Point mutations in a nanobody designed against a Phenylobacterium DUF465 protein

The starting design was a nanobody (VHH) that sat against a helical, arginine-rich surface of a DUF465 domain-containing protein from Phenylobacterium, using all three CDR loops and part of its framework. The structures and binding outcomes described here were computational predictions, and none was measured experimentally. Residues are numbered sequentially along each chain, without an antibody numbering scheme.

Target sequence: MNHHRIWRLRHRHRQLEQLIRREQAKPAPDQLAIQDLKRRKLQVKDELFLAEAGLAPVTVRMSHA

Starting nanobody: QVQLVESGGGMVQPGGSLRLSCAASGFTFDVLLMSWVRRAPGKGPEWVSDISDLGDTIWYADSVKGRFTISRDNAKNTLYLQMNSLKPEDTALYYCARDDLRGGQDKIHWGQGTQVTVSS

This is the structural model for those sequences.
């Protein structure tokens, strides 16, 4: 179940990276489009971090200090 | 209008090889990252491999590394999966897939799939 979400998020992250690269390579890149794609990529990265943490026993933190 | 048609599946003994093809039409193939995904009987989808638009970056699931090779021919709008050293656990319906980010939804487009059966 989390495996399906993780691969979809990884695929989406890779696709967003590719779209950013393609827009940057245009003769007249749309900087607002690039900014939007980068924002979406960051959101996917955050979601992926949480999903990967859910597959590992990641709740062992934050009890020391 | 978007069509993905997988072919090349079949029945093979363990240790054998198969080459899958995916014919794409109705969209601009050479600007998209493409995937192979498989679904074993009674299980959900399992990601197999990704390939970048130009074919210069490739990713594999750990379970297939060293045995499977993804490639693409952008001039023919075709995605390939060369499968070597096949195992019974590779038995599945294999799909080529693309993620359509324009809709913003979790929308994966895939074909009907091609069956791979590995058994003695």
């Amino acid at each position: 179940m989390n495996h399906h979400r993780i691969w979809r998020l990884r695929h989406r992250h890779r696709q967003l990276e590719q779209l950013i690269r393609r827009e940057q390579a245009k003769p007249a890149p749309d900087q607002l489009a690039i900014q939007d794609l980068k924002r979406r990529k960051l959101q996917v990265k955050d979601e992926l971090f949480l999903a990967e943490a859910g597959l590992a026993p990641v709740t062992v933190r934050m009890s020391h200090a | 209008q978007v069509q993905l048609v997988e072919s090349g599946g079949g029945m093979v003994q363990p240790g054998g090889s198969l080459r899958l093809s995916c014919a794409a039409s109705g969209f601009t193939f050479d600007v998209l990252l493409m995937s192979w995904v498989r679904r074993a009987p009674g299980k959900g989808p399992e990601w197999v491999s990704d390939i970048s638009d130009l074919g210069d970056t490739i990713w594999y699931a750990d379970s297939v590394k060293g045995r499977f090779t993804i490639s693409r021919d952008n001039a023919k709008n075709t995605l390939y999966l060369q499968m070597n050293s096949l195992k019974p656990e590779d038995t599945a319906l294999y799909y080529c897939a693309r993620d359509d980010l324009r809709g913003g939804q979790d929308k994966i487009h895939w074909g009907q799939g091609t069956q791979v059966t590995v058994s003695s």

In CDR1, V31, L33 and S35 lay along the target helix from H11 to R22. CDR2 formed salt bridges from D50 to target R14 and from D53 to target R21 and R22, while its W59 rested against R14. In CDR3, D99 paired with target R12, and L101 lay against target R12, Q15 and L16. The framework residues V37 and W47 met target W7, and P45 met target H4. This design was the initial parent sequence, and a variant replaced the parent only by outranking it.

The D50F variant scored below the parent sequence. In CDR2, the aspartate had formed a hydrogen bond to target H11 and a salt bridge with target R14. A phenyl ring can supply neither and needs much more room, which probably accounts for the result, although the variant could not be placed reliably on the target.

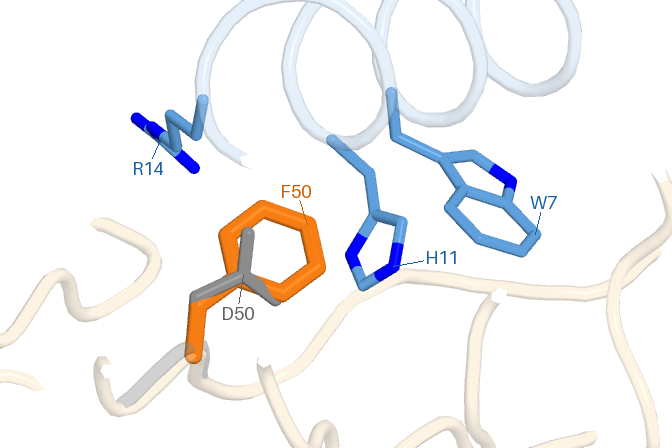
D50F laid onto the parent pose, with the old side chain in gray, the new one in orange and target W7, H11 and R14 in blue. The close-ups each come from a single predicted structure, whose polar contacts are dashed; some don't hold up in repeat predictions, and the text doesn't count them.

With S35E, in CDR1, the modelled interface deteriorated. The small serine had been hydrogen-bonded to target H11, and no dependable binding arrangement emerged for its replacement. Glutamate may have been too long for the site, or its charge may have been unfavorable near binder D50, which engaged the same histidine.

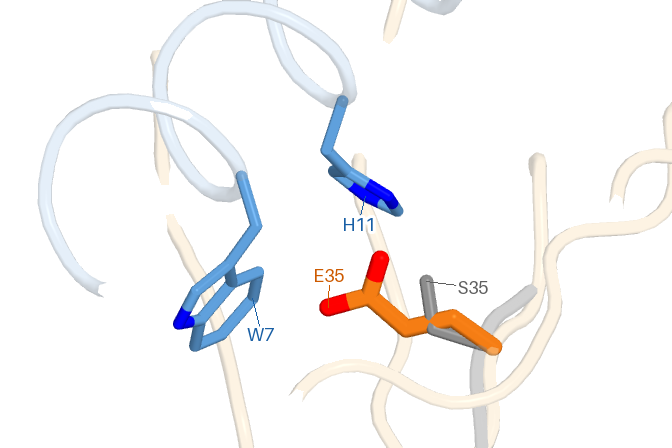
S35E superimposed on the parent pose, with target W7 and H11.

The CDR3 mutation D99T left the prediction about level with the parent sequence and was not retained. Aspartate had rested against target H11 and paired with target R12, whereas threonine only grazed H11 and Q15. The salt bridge therefore appeared dispensable, at least when a small polar residue took over the position.

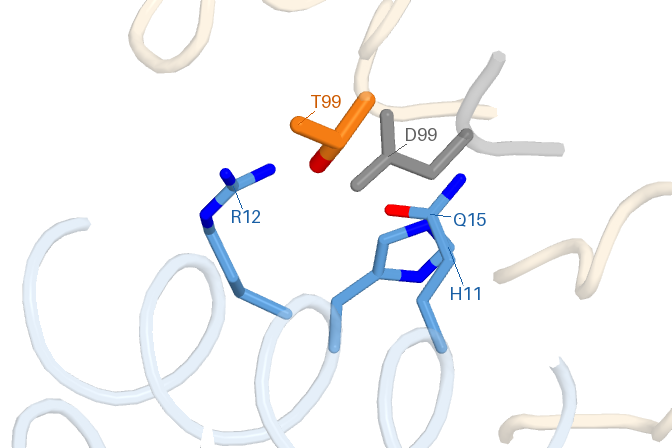
D99T beside target H11, R12 and Q15.

V31T, in CDR1, also made no appreciable difference to the ranking, so valine stayed. Both residues lay against target R22 and formed a backbone hydrogen bond with target Q18, as suits two branched side chains of nearly the same shape. An additional backbone hydrogen bond between binder D99 and target Q15 brought no evident advantage.

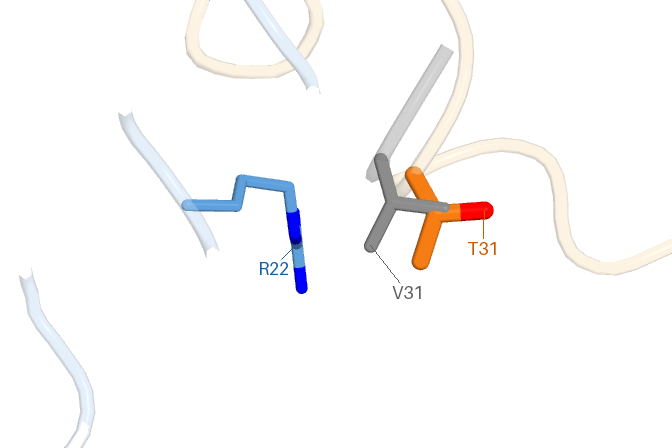
V31T next to target R22.

D99K was predicted to weaken binding. It put a long, positively charged side chain where aspartate had met target H11 and R12, and the resulting pose was uncertain. Since neutral threonine had been tolerated here, loss of the salt bridge alone was an unlikely cause. Repulsion from R12, or the extra length of lysine, fitted both variants better.

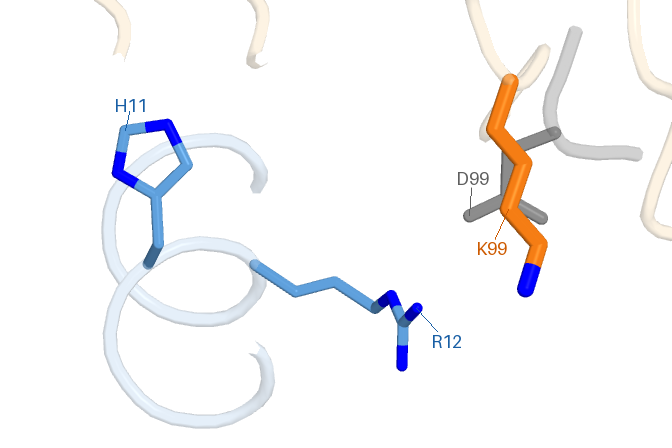
D99K with target H11 and R12.

In CDR2, D53T came out behind in the prediction. The aspartate had bridged target R21 and R22, while also contacting target Q18 and sharing a backbone hydrogen bond with it. The variant had no well-defined position on the target. Threonine cannot balance the charge of the neighboring arginines, which was a plausible reason for the decline.

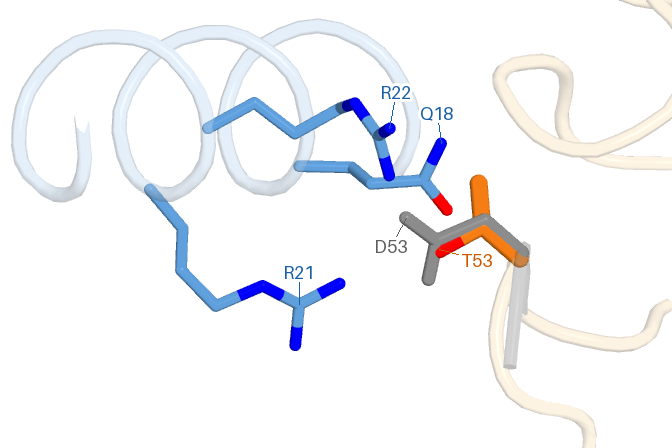
D53T overlaid on the parent pose near target Q18, R21 and R22.

The adjacent mutation S52Q scored about the same as the parent sequence and was not carried forward. Serine had only brushed target Q18, while the longer glutamine settled against it and reached target R21 with a hydrogen bond. Elsewhere, binder D106 gained a salt bridge with target R8, but binder L33 lost its backbone hydrogen bond to target Q15. These changes may have offset one another.

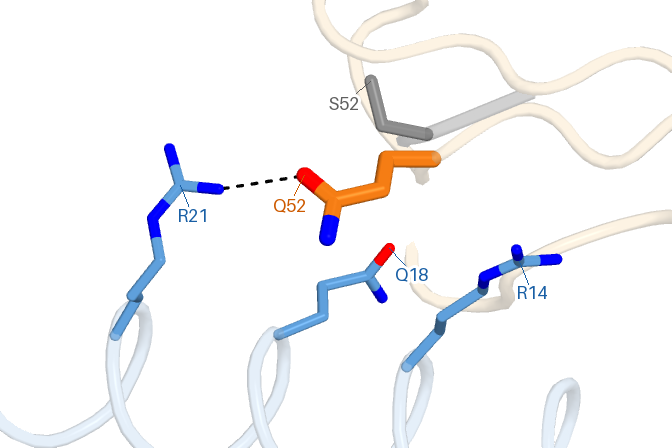
S52Q among target R14, Q18 and R21.

The D53E variant was expected to be a weaker binder than the parent sequence. Glutamate kept the charge with which aspartate had engaged target R21 and R22, yet the complex could not be modelled with confidence. Taken with D53T, this suggested that the placement of the carboxylate mattered as well as its presence, and that one extra methylene group was enough to disturb it.

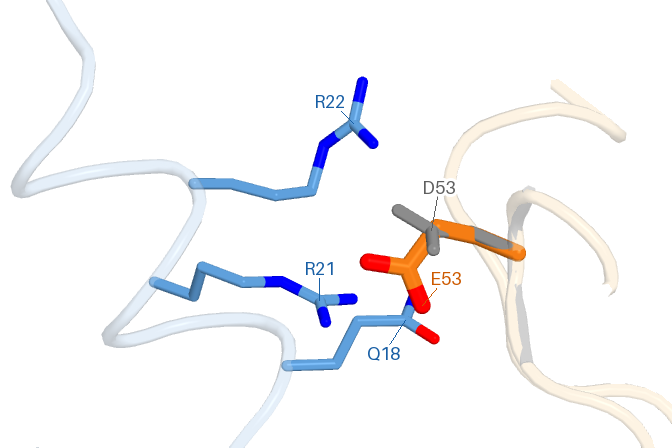
D53E laid onto the parent pose, with target Q18, R21 and R22.

The modelled interface deteriorated with D50T as well. No trustworthy pose was obtained to compare with the contacts of aspartate to target H11 and R14. Threonine is much smaller than phenylalanine, so bulk alone could hardly explain both results at this position, and the missing carboxylate was the likelier common cause.

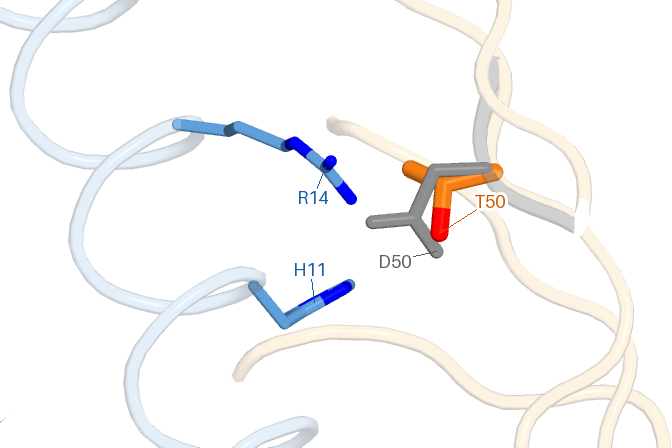
D50T on the parent pose, beside target H11 and R14.

I108G, in CDR3, came out neither ahead nor behind, and the parent sequence was kept. Isoleucine had made only glancing contact with target W7 and R8, and glycine made no consistent contact. The nanobody shifted, so that its D30 paired with target R22 and its V31 lay against target Q18 and L19. In exchange, V31 lost its backbone hydrogen bond to Q18, binder L33 left target R14, and binder S35 lost its hydrogen bond to target H11. The two arrangements were apparently of similar merit.

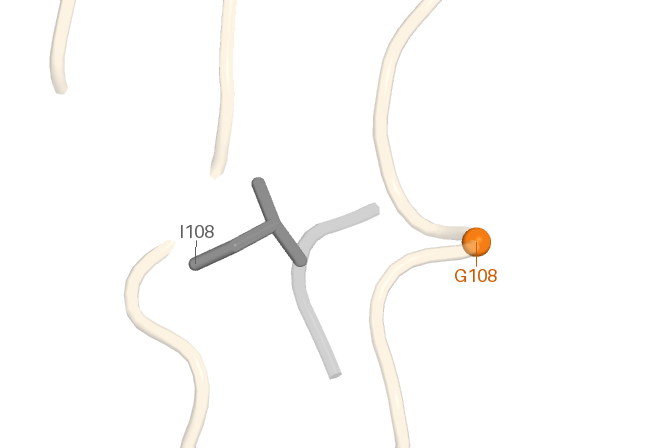
I108G, with the parent nanobody laid onto the pose of the variant.

With L33I, in CDR1, the modelled interface improved, and this variant became the parent sequence. Isoleucine kept the contacts of leucine with target H11, R14 and Q15, including the backbone hydrogen bond to Q15, and also reached Q18. Branching closer to the backbone may have fitted the side chain more snugly against these turns of the helix. Binder D106 also gained a salt bridge with target R8, although the same gain had accompanied S52Q without a net benefit.

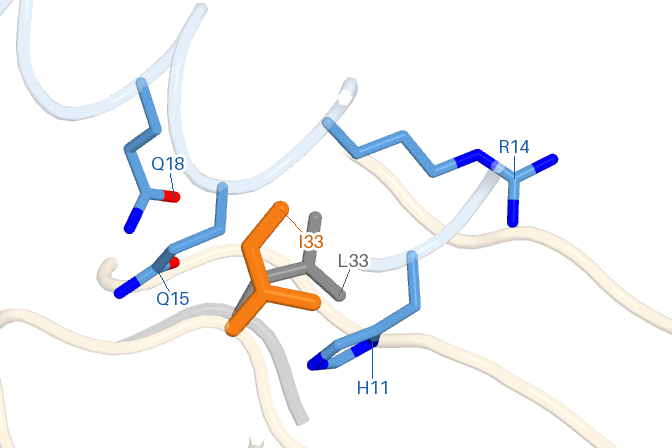
L33I against target H11, R14, Q15 and Q18.

D50S scored far below this new parent sequence. Serine is neutral and shorter than the aspartate that had linked target H11 and R14, and the prediction did not settle on a binding mode. An aromatic residue and two hydroxyl-bearing residues had now all fared worse here, which pointed to a need for the acidic group.

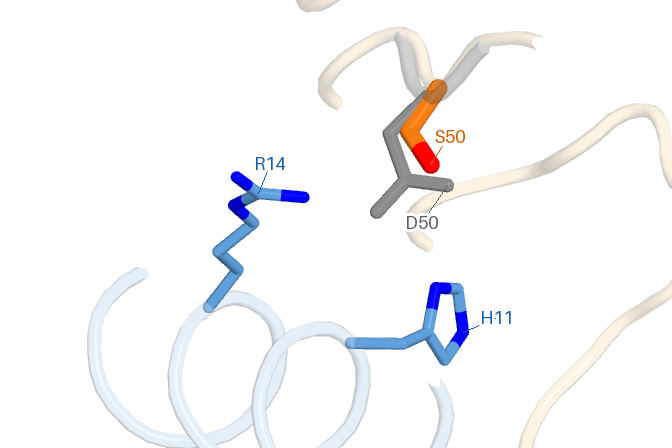
D50S superimposed on the parent pose, with target H11 and R14.

The mutation D53S was predicted to weaken binding. In the current parent, aspartate retained its contacts with target Q18 and its salt bridge with target R22, whereas the serine variant could not be positioned with any certainty. Because serine is unbranched, the earlier threonine result was probably more than a matter of shape. All the replacements were consistent with a preference for a short acidic side chain.

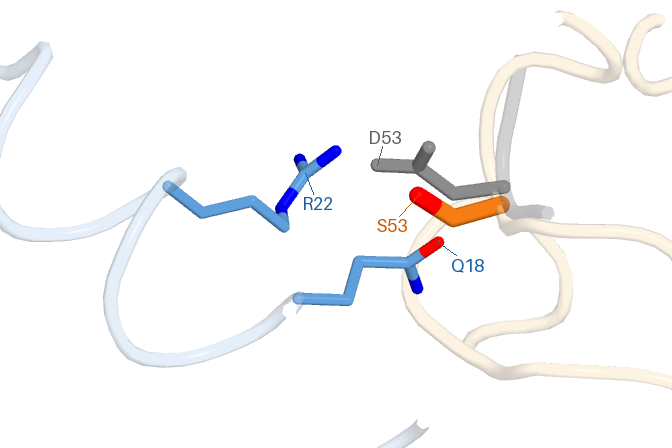
D53S overlaid on the parent pose near target Q18 and R22.

Q105P, in CDR3, fell behind the parent sequence in the prediction. Glutamine had shared a backbone hydrogen bond with target R12, and the proline variant gave no reliable complex. Proline lacks an amide hydrogen and restricts backbone rotation, so it may have disfavored the loop conformation that made this contact.

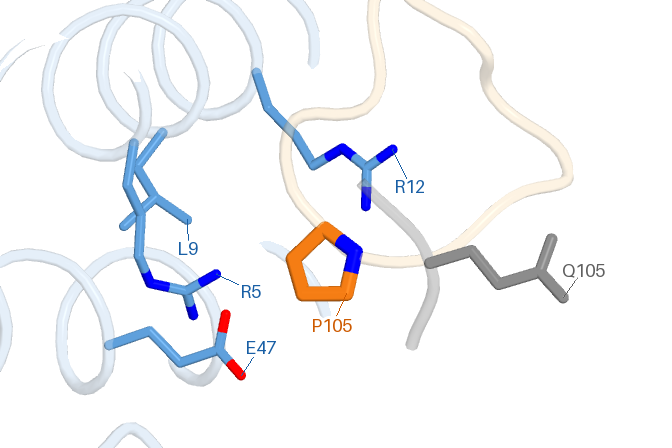
Q105P laid onto the parent pose, with target R5, L9, R12 and E47.

The CDR2 variant L54D was expected to be a much weaker binder. Leucine had made no persistent contact with the target and the placement of the variant was unresolved, so the contacts did not explain the loss. One possibility was that leucine supported the loop carrying binder D50 and D53. Added negative charge was evidently not favored everywhere, even against so basic a target.

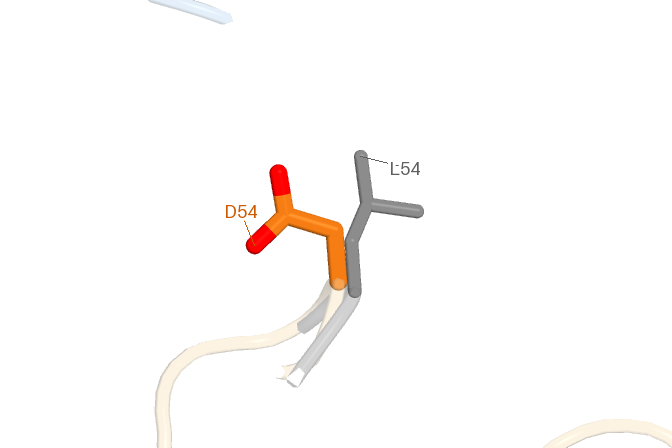
L54D on the parent pose, with no target residue close enough to be drawn.

L32N, in CDR1, scored below the parent sequence. Leucine had only skimmed target Q15 and Q18, and the asparagine variant lacked a convincing pose. Such light contacts offered little explanation, although exchanging a hydrophobic side chain for a polar one might have unsettled the loop between binder positions 31 and 33.

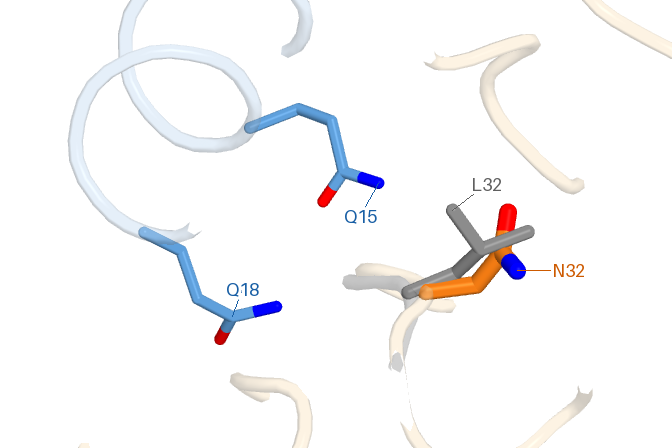
L32N superimposed on the parent pose beside target Q15 and Q18.

V31E came out far ahead in the prediction and became the parent sequence. Glutamate preserved the backbone hydrogen bond to target Q18 and the packing against target R22, and added a salt bridge with that arginine. Since neutral threonine had changed little here, charge and reach were the likely sources of the gain. Elsewhere, binder D50 and L101 gained packing against target H11 and R40, respectively, and binder D99 gained a backbone hydrogen bond to target Q15. Binder V37 lost contact with target W7, and binder D106 lost both its backbone hydrogen bond and its salt bridge with target R8.

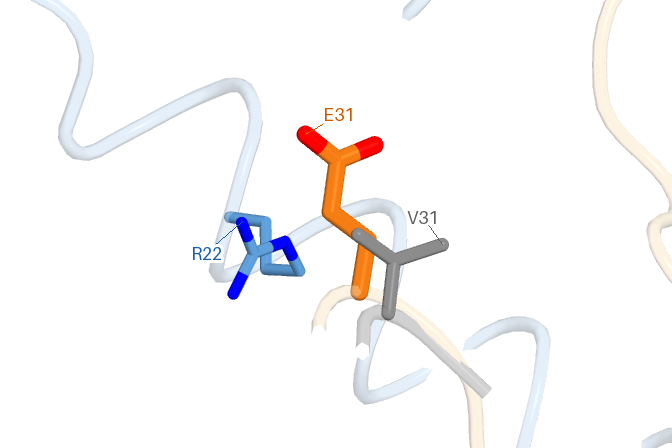
V31E next to target R22.

The best design of the series thus carried L33I and V31E. It ranked far above the starting nanobody, and its interface was predicted with confidence.

Final nanobody: QVQLVESGGGMVQPGGSLRLSCAASGFTFDELIMSWVRRAPGKGPEWVSDISDLGDTIWYADSVKGRFTISRDNAKNTLYLQMNSLKPEDTALYYCARDDLRGGQDKIHWGQGTQVTVSS

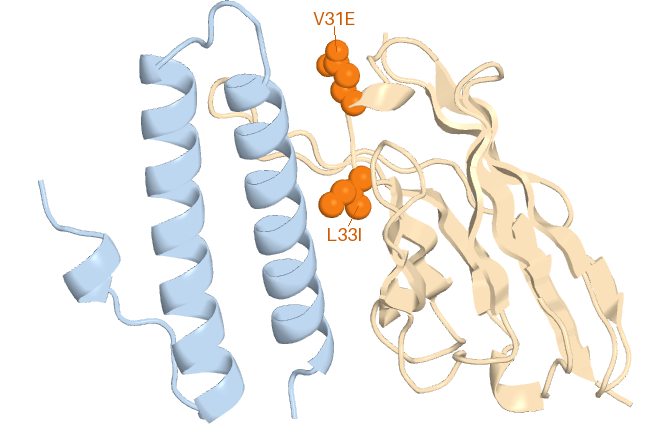
The whole final complex, with the target in pale blue, the binder in pale orange and the mutated side chains E31 and I33 as orange spheres.

Overall, the predictions favored a binder that met the arginines of this target with precisely placed acidic side chains: glutamate at position 31 for R22, aspartate at 50 for R14 and H11, and aspartate at 53 for R22 and Q18. Among these charges, they preferred isoleucine to leucine at 33, against the helix from H11 to Q18, and a small serine to glutamate at 35. The final interface also used the aromatic binder residues W47 and W59 against target W7 and R14, and the aliphatic L101 against target R12, Q15, L16 and R40, although these positions were not varied.

The predictions tolerated glutamine at binder position 52, threonine at 99 and glycine at 108 without rewarding them. They disfavored every tested replacement of D50 and D53, even glutamate at 53, along with lysine at 99 opposite target R12 and proline at 105. They also favored keeping the leucines at 32 and 54 over the polar or charged residues tried there, even though those leucines had made little or no contact with the target in the parent sequence.